The binder, an antibody Fv, covers a largely helical surface on a bacterial antibiotic biosynthesis monooxygenase, where charged and polar side chains on the helices are flanked by a few loop residues. Every structure and binding effect described here is a computational prediction, with no experimental measurement behind it.

The target sequence: MNNNTTSTQSKAPLRGLGVLEVAILNVKAGLSADFEIAFSEAQKIISSMEGYISHQLQKCVEVENKYILLVNWETLEAHTEGFRGSTAYQEWKKLLHHFYDPFPTVEHFTKVEG

The starting Fv: VH: DVQLQESGPSLVKPSQTLSLTCSVTGDSITKDAWSWIRKFPGNRLEYMGYVYKTGVAYYNPSLKSRISITRDTSKNQYYLDLNSVTTEDTATYYCANFDLDYWGQGTLVTVSA VL: DIVLTQSPATLSVTPGNSVSLSCRASQSVGEMLHWYQQKSHESPRLLIKAASTLMSGIPSRFSGSGSGTDFTLSINSVETEDFGMYFCQQSFGEPPTFGGGTKLEIK

Co-folded model of the target and the binder:
């Protein structure tokens, strides 16, 4: 058995599937501009988290005050345990959670191979 | 450094609105979010909601249709209004900052005919 | 809502002995579990932030441990000023919620 933890082996490629967090955000009427400003600050928090890959905030064309937040994570646990269980998440909540009515449902997706 | 003090009536009749004031000293209320919490007889604590520095509020869904939290930055005060109270709203009411590490001393409000 | 269950409801202890207070969450709250002390006619006082971080000015005989669903507040060598109510509180979910409390009383 040849376990060499000090090896200079080339980096193994990422083998796991990334996980997409999806949230539909219904922002209180009249607050969309303020929400977008708050999000520009809040995104610095989530983008600093271990396991974060990328995010997008997109505005719905058909419905006022409606957004989709998409966040790519290396693993489900990076979001659900890492970010959600952190003190950084408390600042995220302070900046954003008062904008929503109703409060969003968050779901996670993996790529379907094909 | 930051001090919070609740004030308001100690007795409210059923169906009326319970209105409380939190006076904040030692820092500006525009620098944080500010909470209301209540403690029922029997030691049950309930988080009621907060107002953010912009004036936008979050409310516990259990209170959503009855609660309003507002602020007056010129007085460095924020407020709780709880509508349509019943005897089940009898509690000690606390103001606190967002992180719940600074609390007022609490004020007992009794709802009774 | 995330339910926090504290046990025991009442804990009788002779000063000088050590105790542990339990808080169990109905779902994982990560490390976002905080401990408060409340003495008669006083407001709650934050003792432990984020499961294990001792707040400034709190005696070192207090400590916190746990993550996920199971949390413990420990008091080494209980002193007479420690008697009162202890509450856990989670800030992981919305709304934040509190446990039902443990009363620490003199034996």
């Amino acid at each position: 058995m040849n376990n060499n933890t000090t090896s200079t082996q080339s980096k193994a490629p990422l083998r796991g599937l990334g996980v997409l967090e999806v949230a539909i955000l219904n922002v209180k009427a009249g607050l969309s501009a303020d929400f977008e400003i708050a999000f520009s600050e809040a995104q610095k928090i989530i983008s600093s988290m271990e396991g974060y890959i990328s995010h997008q905030l997109q505005k719905c064309v058909e419905v006022e005050n409606k957004y989709i937040l998409l966040v790519n994570w290396e693993t489900l646990e990076a979001h659900t345990e890492g970010f959600r269980g952190s003190t950084a998440y408390q600042e995220w909540k302070k900046l954003l959670h008062h904008f929503y009515d109703p409060f969003p449902t968050v779901e996670h997706f993996t790529k379907v191979e094909g | 450094d930051v001090q919070l003090q609740e004030s308001g009536p100690s007795l409210v009749k059923p169906s009326q609105t319970l209105s409380l004031t939190c006076s904040v000293t030692g820092d500006s209320i525009t620098k944080d979010a500010w909470s209301w919490i209540r403690k029922f007889p029997g030691n049950r604590l309930e988080y009621m909601g907060y107002v953010y520095k912009t004036g936008v509020a979050y409310y516990n869904p259990s209170l959503k249709s009855r609660i309003s939290i507002t602020r007056d930055t010129s007085k460095n005060q924020y407020y709780l209004d709880l509508n349509s109270v019943t005897t089940e709203d009898t509690a000690t009411y606390y103001c606190a900052n967002f992180d719940l590490d600074y609390w007022g001393q609490g004020t007992l409000v009794t709802v009774s005919a | 809502d995330i339910v926090l269950t504290q046990s025991p409801a009442t804990l009788s202890v002779t000063p000088g002995n050590s105790v542990s207070l339990s808080c169990r969450a109905s779902q994982s709250v990560g490390e976002m579990l905080h401990w408060y002390q409340q003495k008669s006619h006083e407001s709650p006082r934050l003792l432990i932030k984020a499961a294990s971080t001792l707040m400034s000015g709190i005696p070192s005989r207090f400590s916190g441990s746990g993550s996920g669903t199971d949390f413990t507040l420990s008091i080494n060598s209980v002193e007479t000023e420690d008697f009162g109510m202890y509450f856990c509180q989670q800030s992981f979910g919305e709304p934040p919620t509190f446990g039902g409390g443990t009363k620490l009383e003199i034996k």

Residues are numbered sequentially along each chain, without an antibody numbering scheme. Each candidate adds one mutation to the incumbent, the best design so far, and is judged against it.

## Candidate 1: heavy-chain F98W

Heavy-chain F98, in CDR-H3, rests against target K94. What is modeled here is F98W, and it appears to impair binding. The variant cannot be placed reliably on the target, so there are no new contacts to read. Tryptophan keeps the aromatic character, which suggests that its larger ring system is a poor fit beside the lysine. The starting design remains the incumbent.

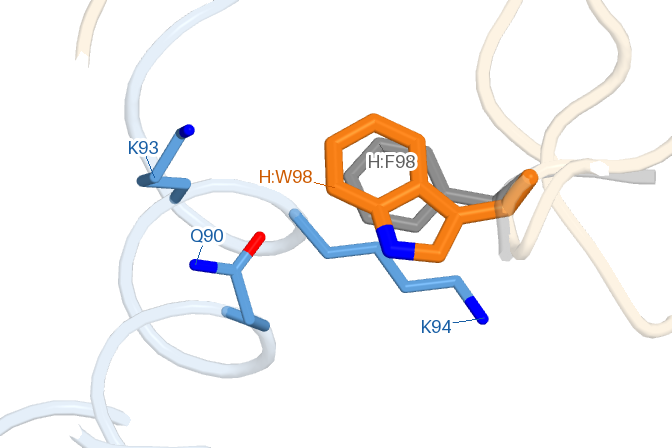
Heavy-chain F98W near target Q90, K93 and K94, with the old side chain in gray, the new one in orange and the target's residues in blue. Only one of the repeated predictions is pictured each time, with dashes for its possible hydrogen bonds; a bond that most other predictions lack is treated as absent in the text.

## Candidate 2: heavy-chain Y52E

In CDR-H2, heavy-chain Y52 lies against target K94 and H98. The likely effect of Y52E is that binding gets much weaker, and no dependable arrangement of the complex emerges. A glutamate might seem a natural partner for lysine, but the broad face of the ring is probably worth more here than a complementary charge. The tyrosine stays.

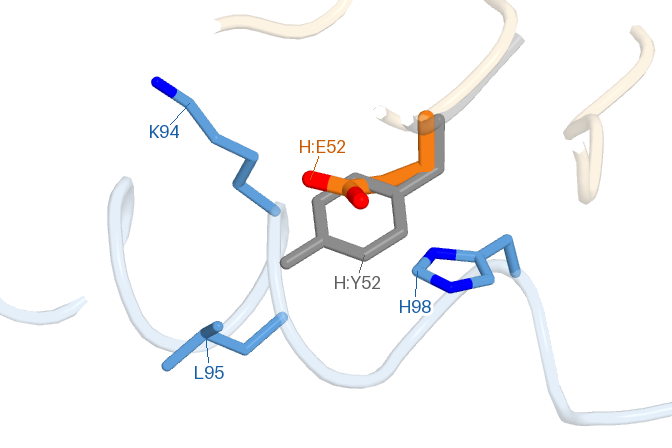
Heavy-chain Y52E beside target K94, L95 and H98.

## Candidate 3: heavy-chain Y50I

Heavy-chain Y50, also in CDR-H2, sits against target H98 and hydrogen-bonds to both its side chain and its backbone. The prediction for Y50I is that binding is sharply down, with the position of the Fv left uncertain. Isoleucine is hydrophobic, but it is shorter and has no hydroxyl, so it presumably replaces neither the flat contact nor the hydrogen bonds. The mutation is dropped.

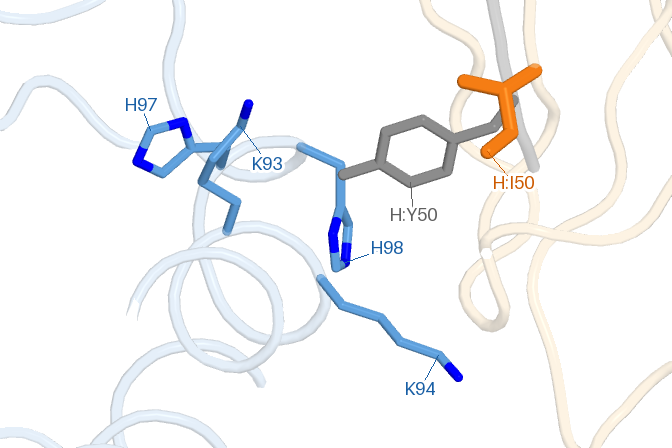
Heavy-chain Y50I with target K93, K94, H97 and H98.

## Candidate 4: light-chain F92G

Light-chain F92, in CDR-L3, leans on target R84 and G85, and its backbone hydrogen-bonds to target K93. Under F92G, the interface is expected to be about as strong as before. The glycine only grazes target R84 and Y89, while heavy-chain Y58 picks up a contact with target H97. Either the phenyl ring contributes little or that small rearrangement offsets its loss. The incumbent is unchanged.

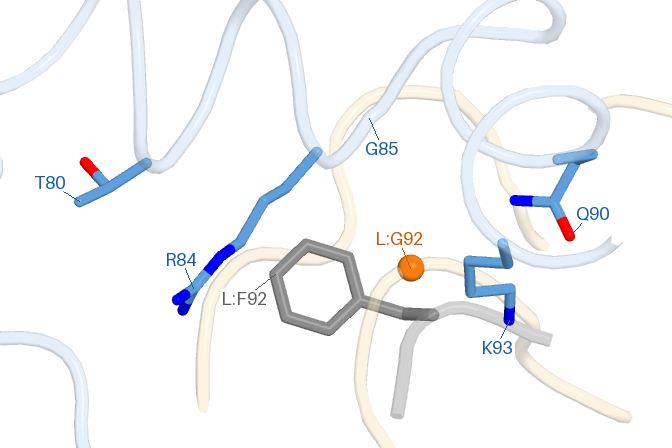
Light-chain F92G among target T80, R84, G85, Q90 and K93.

## Candidate 5: light-chain F92Y

F92Y adds a hydroxyl to the same light-chain ring, the one lying over target R84 and G85. Relative to the incumbent, it makes the predicted interaction stronger. The tyrosine contacts target T80 and R84, its side chain hydrogen-bonds to the T80 backbone, and its own backbone now bonds to R84 in place of K93. Since removing the ring made little difference, the gain plausibly comes from the hydroxyl giving it a polar anchor. This candidate becomes the incumbent.

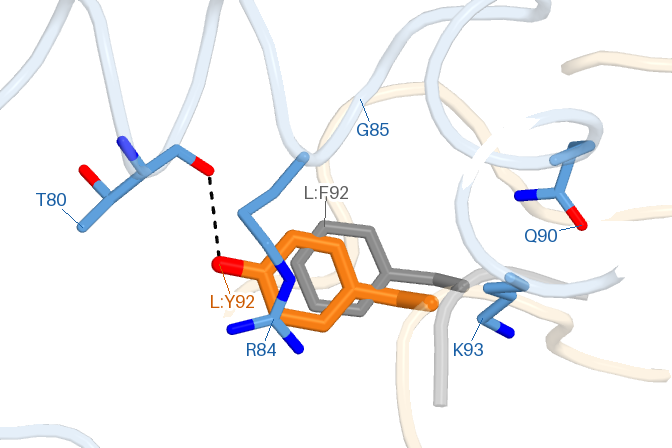
Light-chain F92Y among target T80, R84, G85, Q90 and K93.

## Candidate 6: heavy-chain F98V

In the new incumbent, heavy-chain F98 touches target K93 as well as K94. The F98V variant shows greatly reduced binding in the model, and its placement is too uncertain to interpret. A short, branched valine probably cannot cover the hydrocarbon stems of these lysines as a phenyl ring does. Phenylalanine is retained.

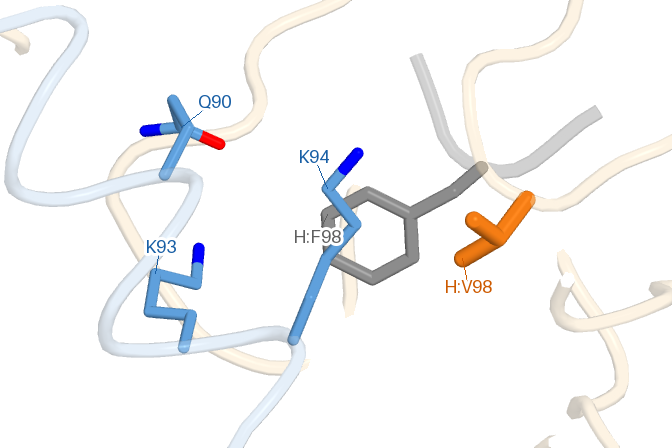
Heavy-chain F98V near target Q90, K93 and K94.

## Candidate 7: light-chain Y92W

Light-chain Y92 lies along target T80 and R84, with hydrogen bonds to both. When Y92W is modeled, it appears to impair binding. Tryptophan keeps the backbone bond to R84 and settles against R84 and G85, but the T80 contacts disappear, and light-chain E94 no longer nestles against target H97. This supports the idea that the position rewards a well-placed hydroxyl more than ring area. Y92 is kept.

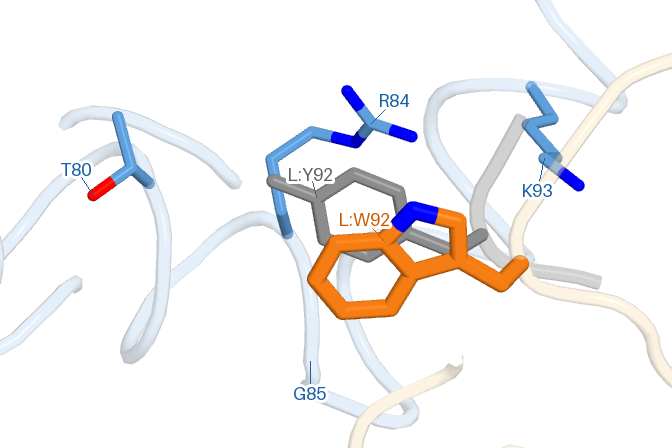
Light-chain Y92W with target T80, R84, G85 and K93.

## Candidate 8: heavy-chain Y58D

Heavy-chain Y58 is another CDR-H2 tyrosine in contact with target H98. The likely effect of Y58D is much weaker binding, and the model finds no trustworthy way to seat the Fv. Aspartate probably strips away part of the aromatic wall around the histidine and leaves a charge that is costly to bury. The incumbent stands.

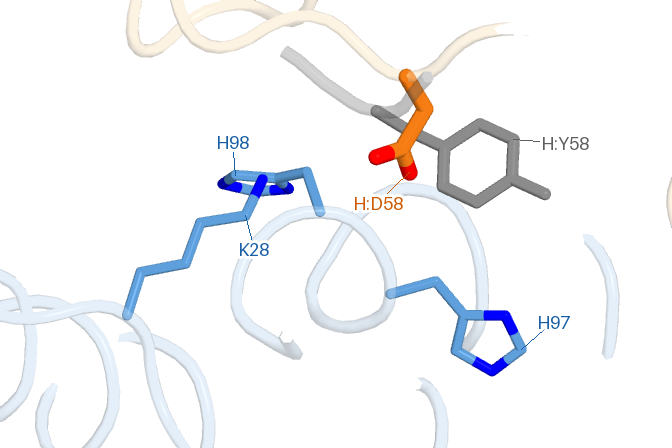
Heavy-chain Y58D near target K28, H97 and H98.

## Candidate 9: light-chain E31K

Light-chain E31, in CDR-L1, only brushes target G85. The computed call for the charge reversal E31K is that binding is essentially flat. The lysine makes no lasting contact with the target. This side chain probably faces mostly solvent, where either charge is comfortable, and the mutation is not carried forward.

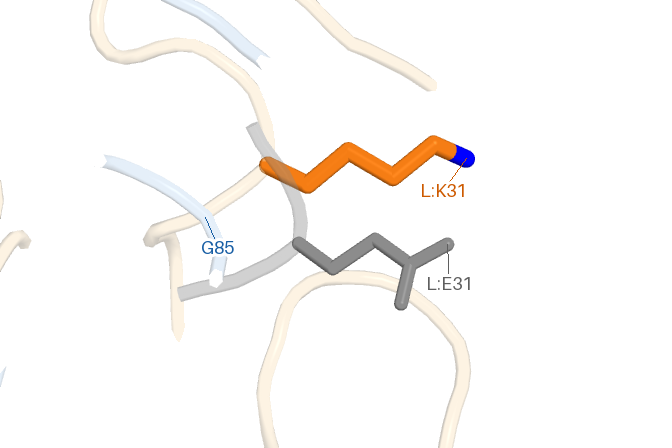
Light-chain E31K near target G85.

## Candidate 10: heavy-chain F98G

Heavy-chain F98G removes altogether the side chain that meets target K93 and K94. Under this mutation, the interface is predicted to become much weaker, with no reliable docking arrangement. Glycine would leave a gap and may also loosen CDR-H3. Taken with tryptophan and valine, it suggests that the site needs something close to the size and shape of phenylalanine, which stays.

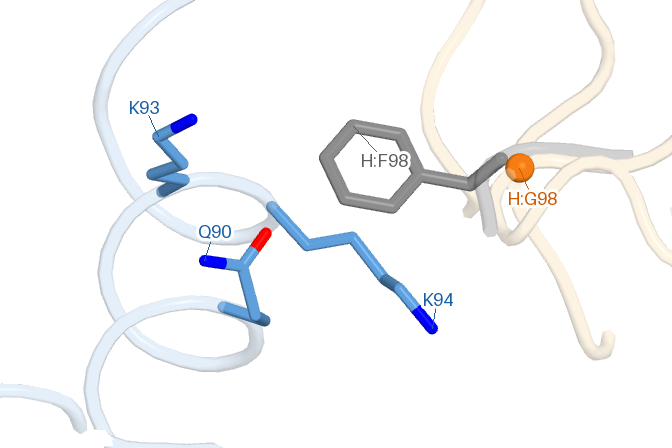
Heavy-chain F98G laid onto the earlier design's pose, with target Q90, K93 and K94.

## Candidate 11: heavy-chain Y50K

Y50K puts a flexible, positively charged side chain in place of the heavy-chain tyrosine that touches and hydrogen-bonds to target H98. Compared with the incumbent, the predicted interaction is far weaker, and the geometry of the complex is unresolved. Lysine can donate hydrogen bonds, but it lacks the rigid ring, and its charge may be unwelcome near target K93 and K94. It is not adopted.

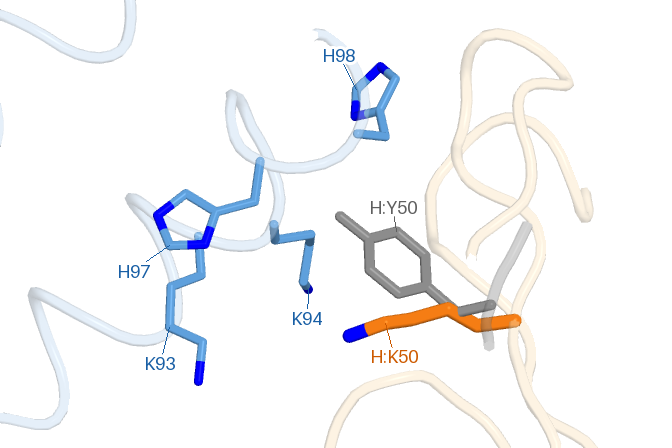
Heavy-chain Y50K with target K93, K94, H97 and H98.

## Candidate 12: light-chain G30Y

Light-chain G30, in CDR-L1, makes only glancing contact with target E81. The G30Y variant shows reduced predicted binding. The new ring does reach target T80 and E81, but light-chain M32 loses its contacts with target S86 and Q90, and light-chain Y92 loses its hydrogen bond to the T80 backbone. The tyrosine seems to make room for itself by displacing useful neighbors, and it is set aside.

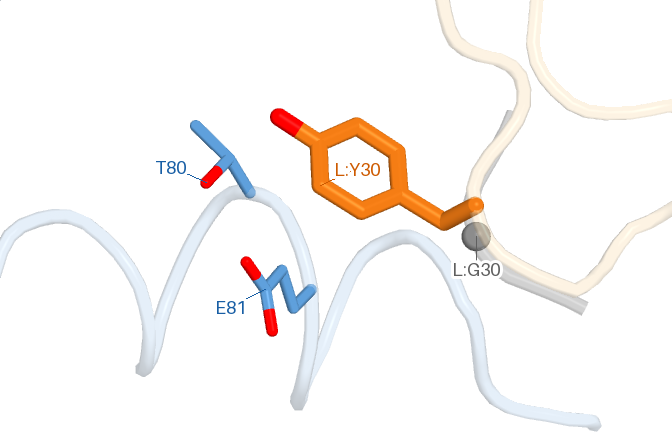
Light-chain G30Y beside target T80 and E81.

## Candidate 13: light-chain G30A

G30A adds just a methyl group to the same light-chain glycine, at the edge of target E81. As modeled, it appears to enhance binding greatly. The alanine sits against E81 without the losses that accompanied tyrosine. A methyl probably fills a small gap, and replacing glycine may also steady the loop, although this modest contact alone hardly explains so large a gain. The candidate takes over as incumbent, carrying Y92 with it.

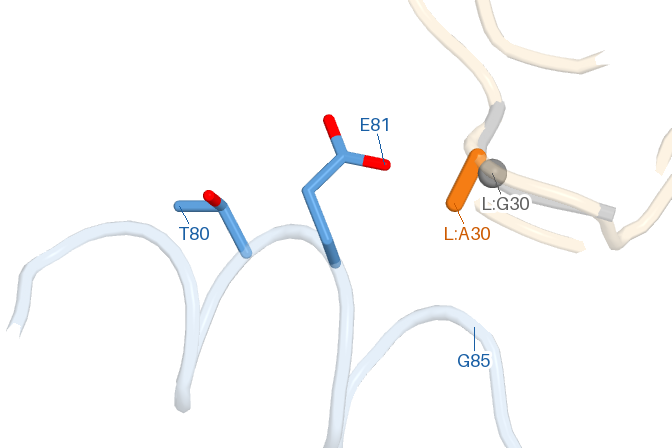
Light-chain G30A with target T80, E81 and G85.

## Candidate 14: heavy-chain Y50D

Heavy-chain Y50 now hydrogen-bonds to the backbone of target K93 in addition to its hold on H98. The likely effect of Y50D is that binding gets far weaker. The aspartate finds no stable partner on the target. Heavy-chain T54 gains a hydrogen bond to target H98 and heavy-chain D99 a salt bridge to target K94, but these evidently do not compensate. Aspartate is probably too short to reach the tyrosine's partners, and the incumbent holds.

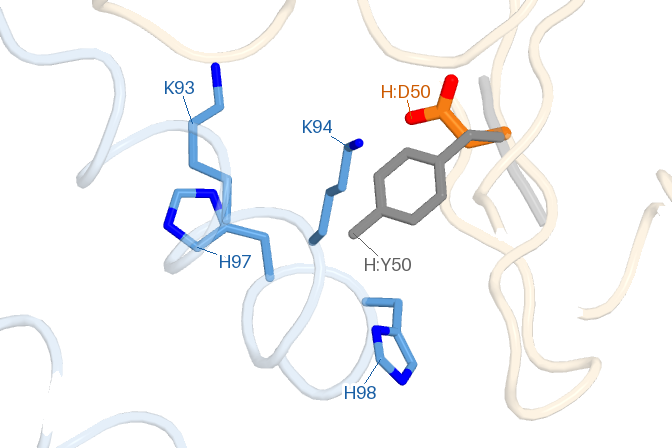
Heavy-chain Y50D with target K93, K94, H97 and H98.

## Candidate 15: light-chain P96D

Light-chain P96, in CDR-L3, has no persistent contact with the target. For P96D, the prediction is that binding is up. The aspartate forms a salt bridge with target K93, which already pairs with light-chain E94, and heavy-chain Y50 gains a hydrogen bond to the backbone of target K94. The acid probably helps because it reaches a positive charge without sacrificing an existing contact. D96 joins A30 and Y92 in the new incumbent.

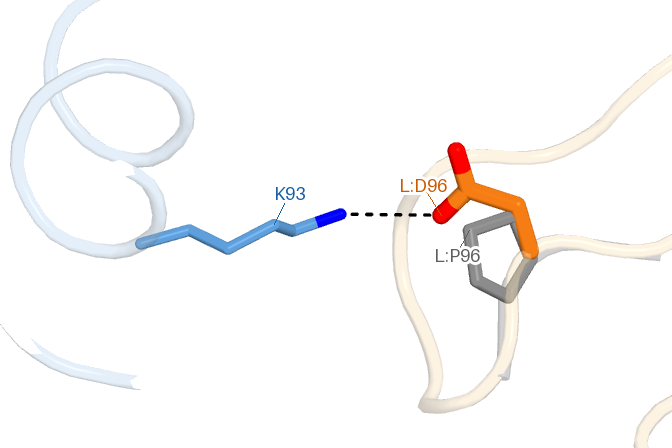
Light-chain P96D beside target K93.

## Candidate 16: heavy-chain Y50M

At this point heavy-chain Y50 hydrogen-bonds to the backbones of target K93, K94 and H98, and still engages the H98 side chain. Under Y50M, the interface is expected to become much weaker, and no credible bound arrangement is found. Methionine offers length and hydrophobicity, but neither ring nor hydroxyl. Together with isoleucine, lysine and aspartate, it suggests that tyrosine's combination of the two is what suits this site. Y50 remains.

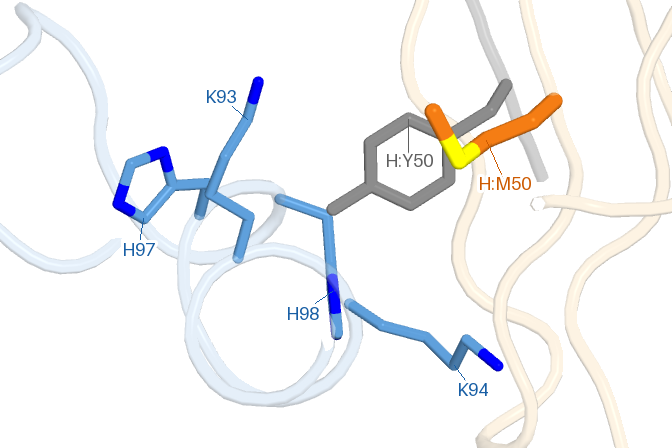
Heavy-chain Y50M with target K93, K94, H97 and H98.

## Candidate 17: heavy-chain Y52Q

Heavy-chain Y52 spans target K94, L95 and H98 in the incumbent. Against that design, Y52Q makes the predicted interaction far weaker. Glutamine still touches H98 and hydrogen-bonds to the K94 backbone, but the close fit against K94 and L95 is gone, as is the bond from heavy-chain Y50 to the K94 backbone. Because neutral glutamine fares badly just as glutamate does, the missing ring is a likelier cause than charge. The tyrosine is retained.

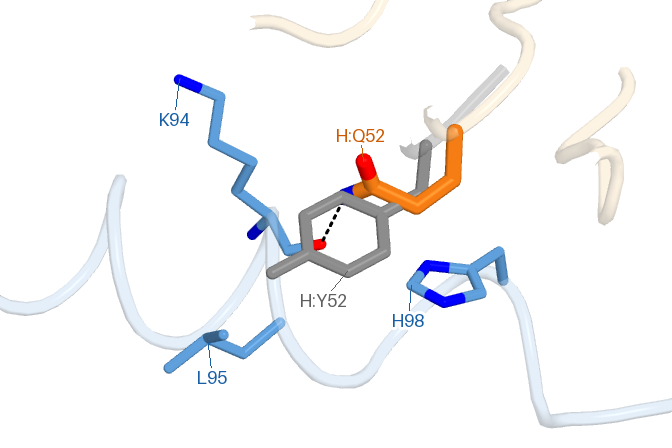
Heavy-chain Y52Q beside target K94, L95 and H98.

## Candidate 18: heavy-chain I29V

Heavy-chain I29, in CDR-H1, makes no sustained contact with the target. The I29V variant shows about the same computed binding. Valine stays clear of the target too, and the loop presumably tolerates a slightly smaller hydrophobic side chain. The incumbent is kept.

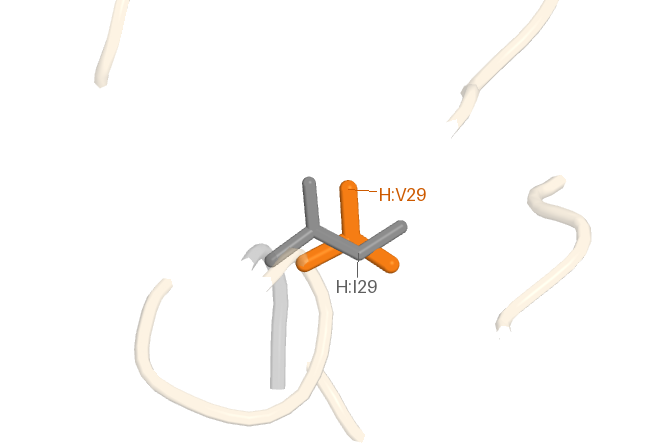
Heavy-chain I29V, with no target residue close enough to be drawn.

## What the predictions favor against this target

The best design is candidate 15, which carries light-chain G30A, F92Y and P96D on an unchanged heavy chain. Its interface is modeled with confidence, and it is predicted to bind far better than the starting Fv.

Its sequences: VH: DVQLQESGPSLVKPSQTLSLTCSVTGDSITKDAWSWIRKFPGNRLEYMGYVYKTGVAYYNPSLKSRISITRDTSKNQYYLDLNSVTTEDTATYYCANFDLDYWGQGTLVTVSA VL: DIVLTQSPATLSVTPGNSVSLSCRASQSVAEMLHWYQQKSHESPRLLIKAASTLMSGIPSRFSGSGSGTDFTLSINSVETEDFGMYFCQQSYGEPDTFGGGTKLEIK

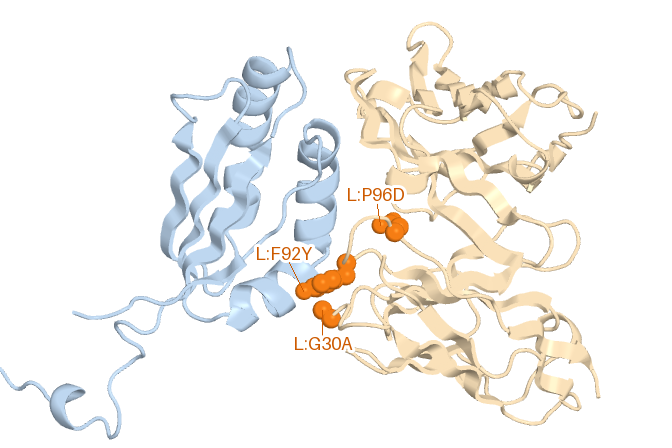
The whole final complex, with the target in pale blue, the binder in pale orange and the side chains that differ from the start as orange spheres.

The predictions favor an aromatic core around target K93, K94 and H98. Heavy-chain Y50 supplies a ring and hydrogen bonds, Y52 and Y58 add broad faces against the histidine, and F98 covers the lysines. Every replacement tried at these positions lowers predicted binding, including the larger aromatic at heavy-chain 98.

Acidic side chains are favored where they reach the target's lysines without displacing a ring: light-chain E94 and D96 at K93, and heavy-chain D32 at K94, though only the D96 position was varied. Toward target T80, E81 and R84, the model prefers a precise fit, with tyrosine at light-chain 92 to bond to the target backbone and a small alanine at light-chain 30.

The changes to avoid are trading the core rings for charged, polar or aliphatic side chains, and adding bulk at light-chain 30 or 92 that disturbs neighboring contacts. Light-chain 31 and heavy-chain 29 tolerate the mutations tried, but offer no predicted gain from them.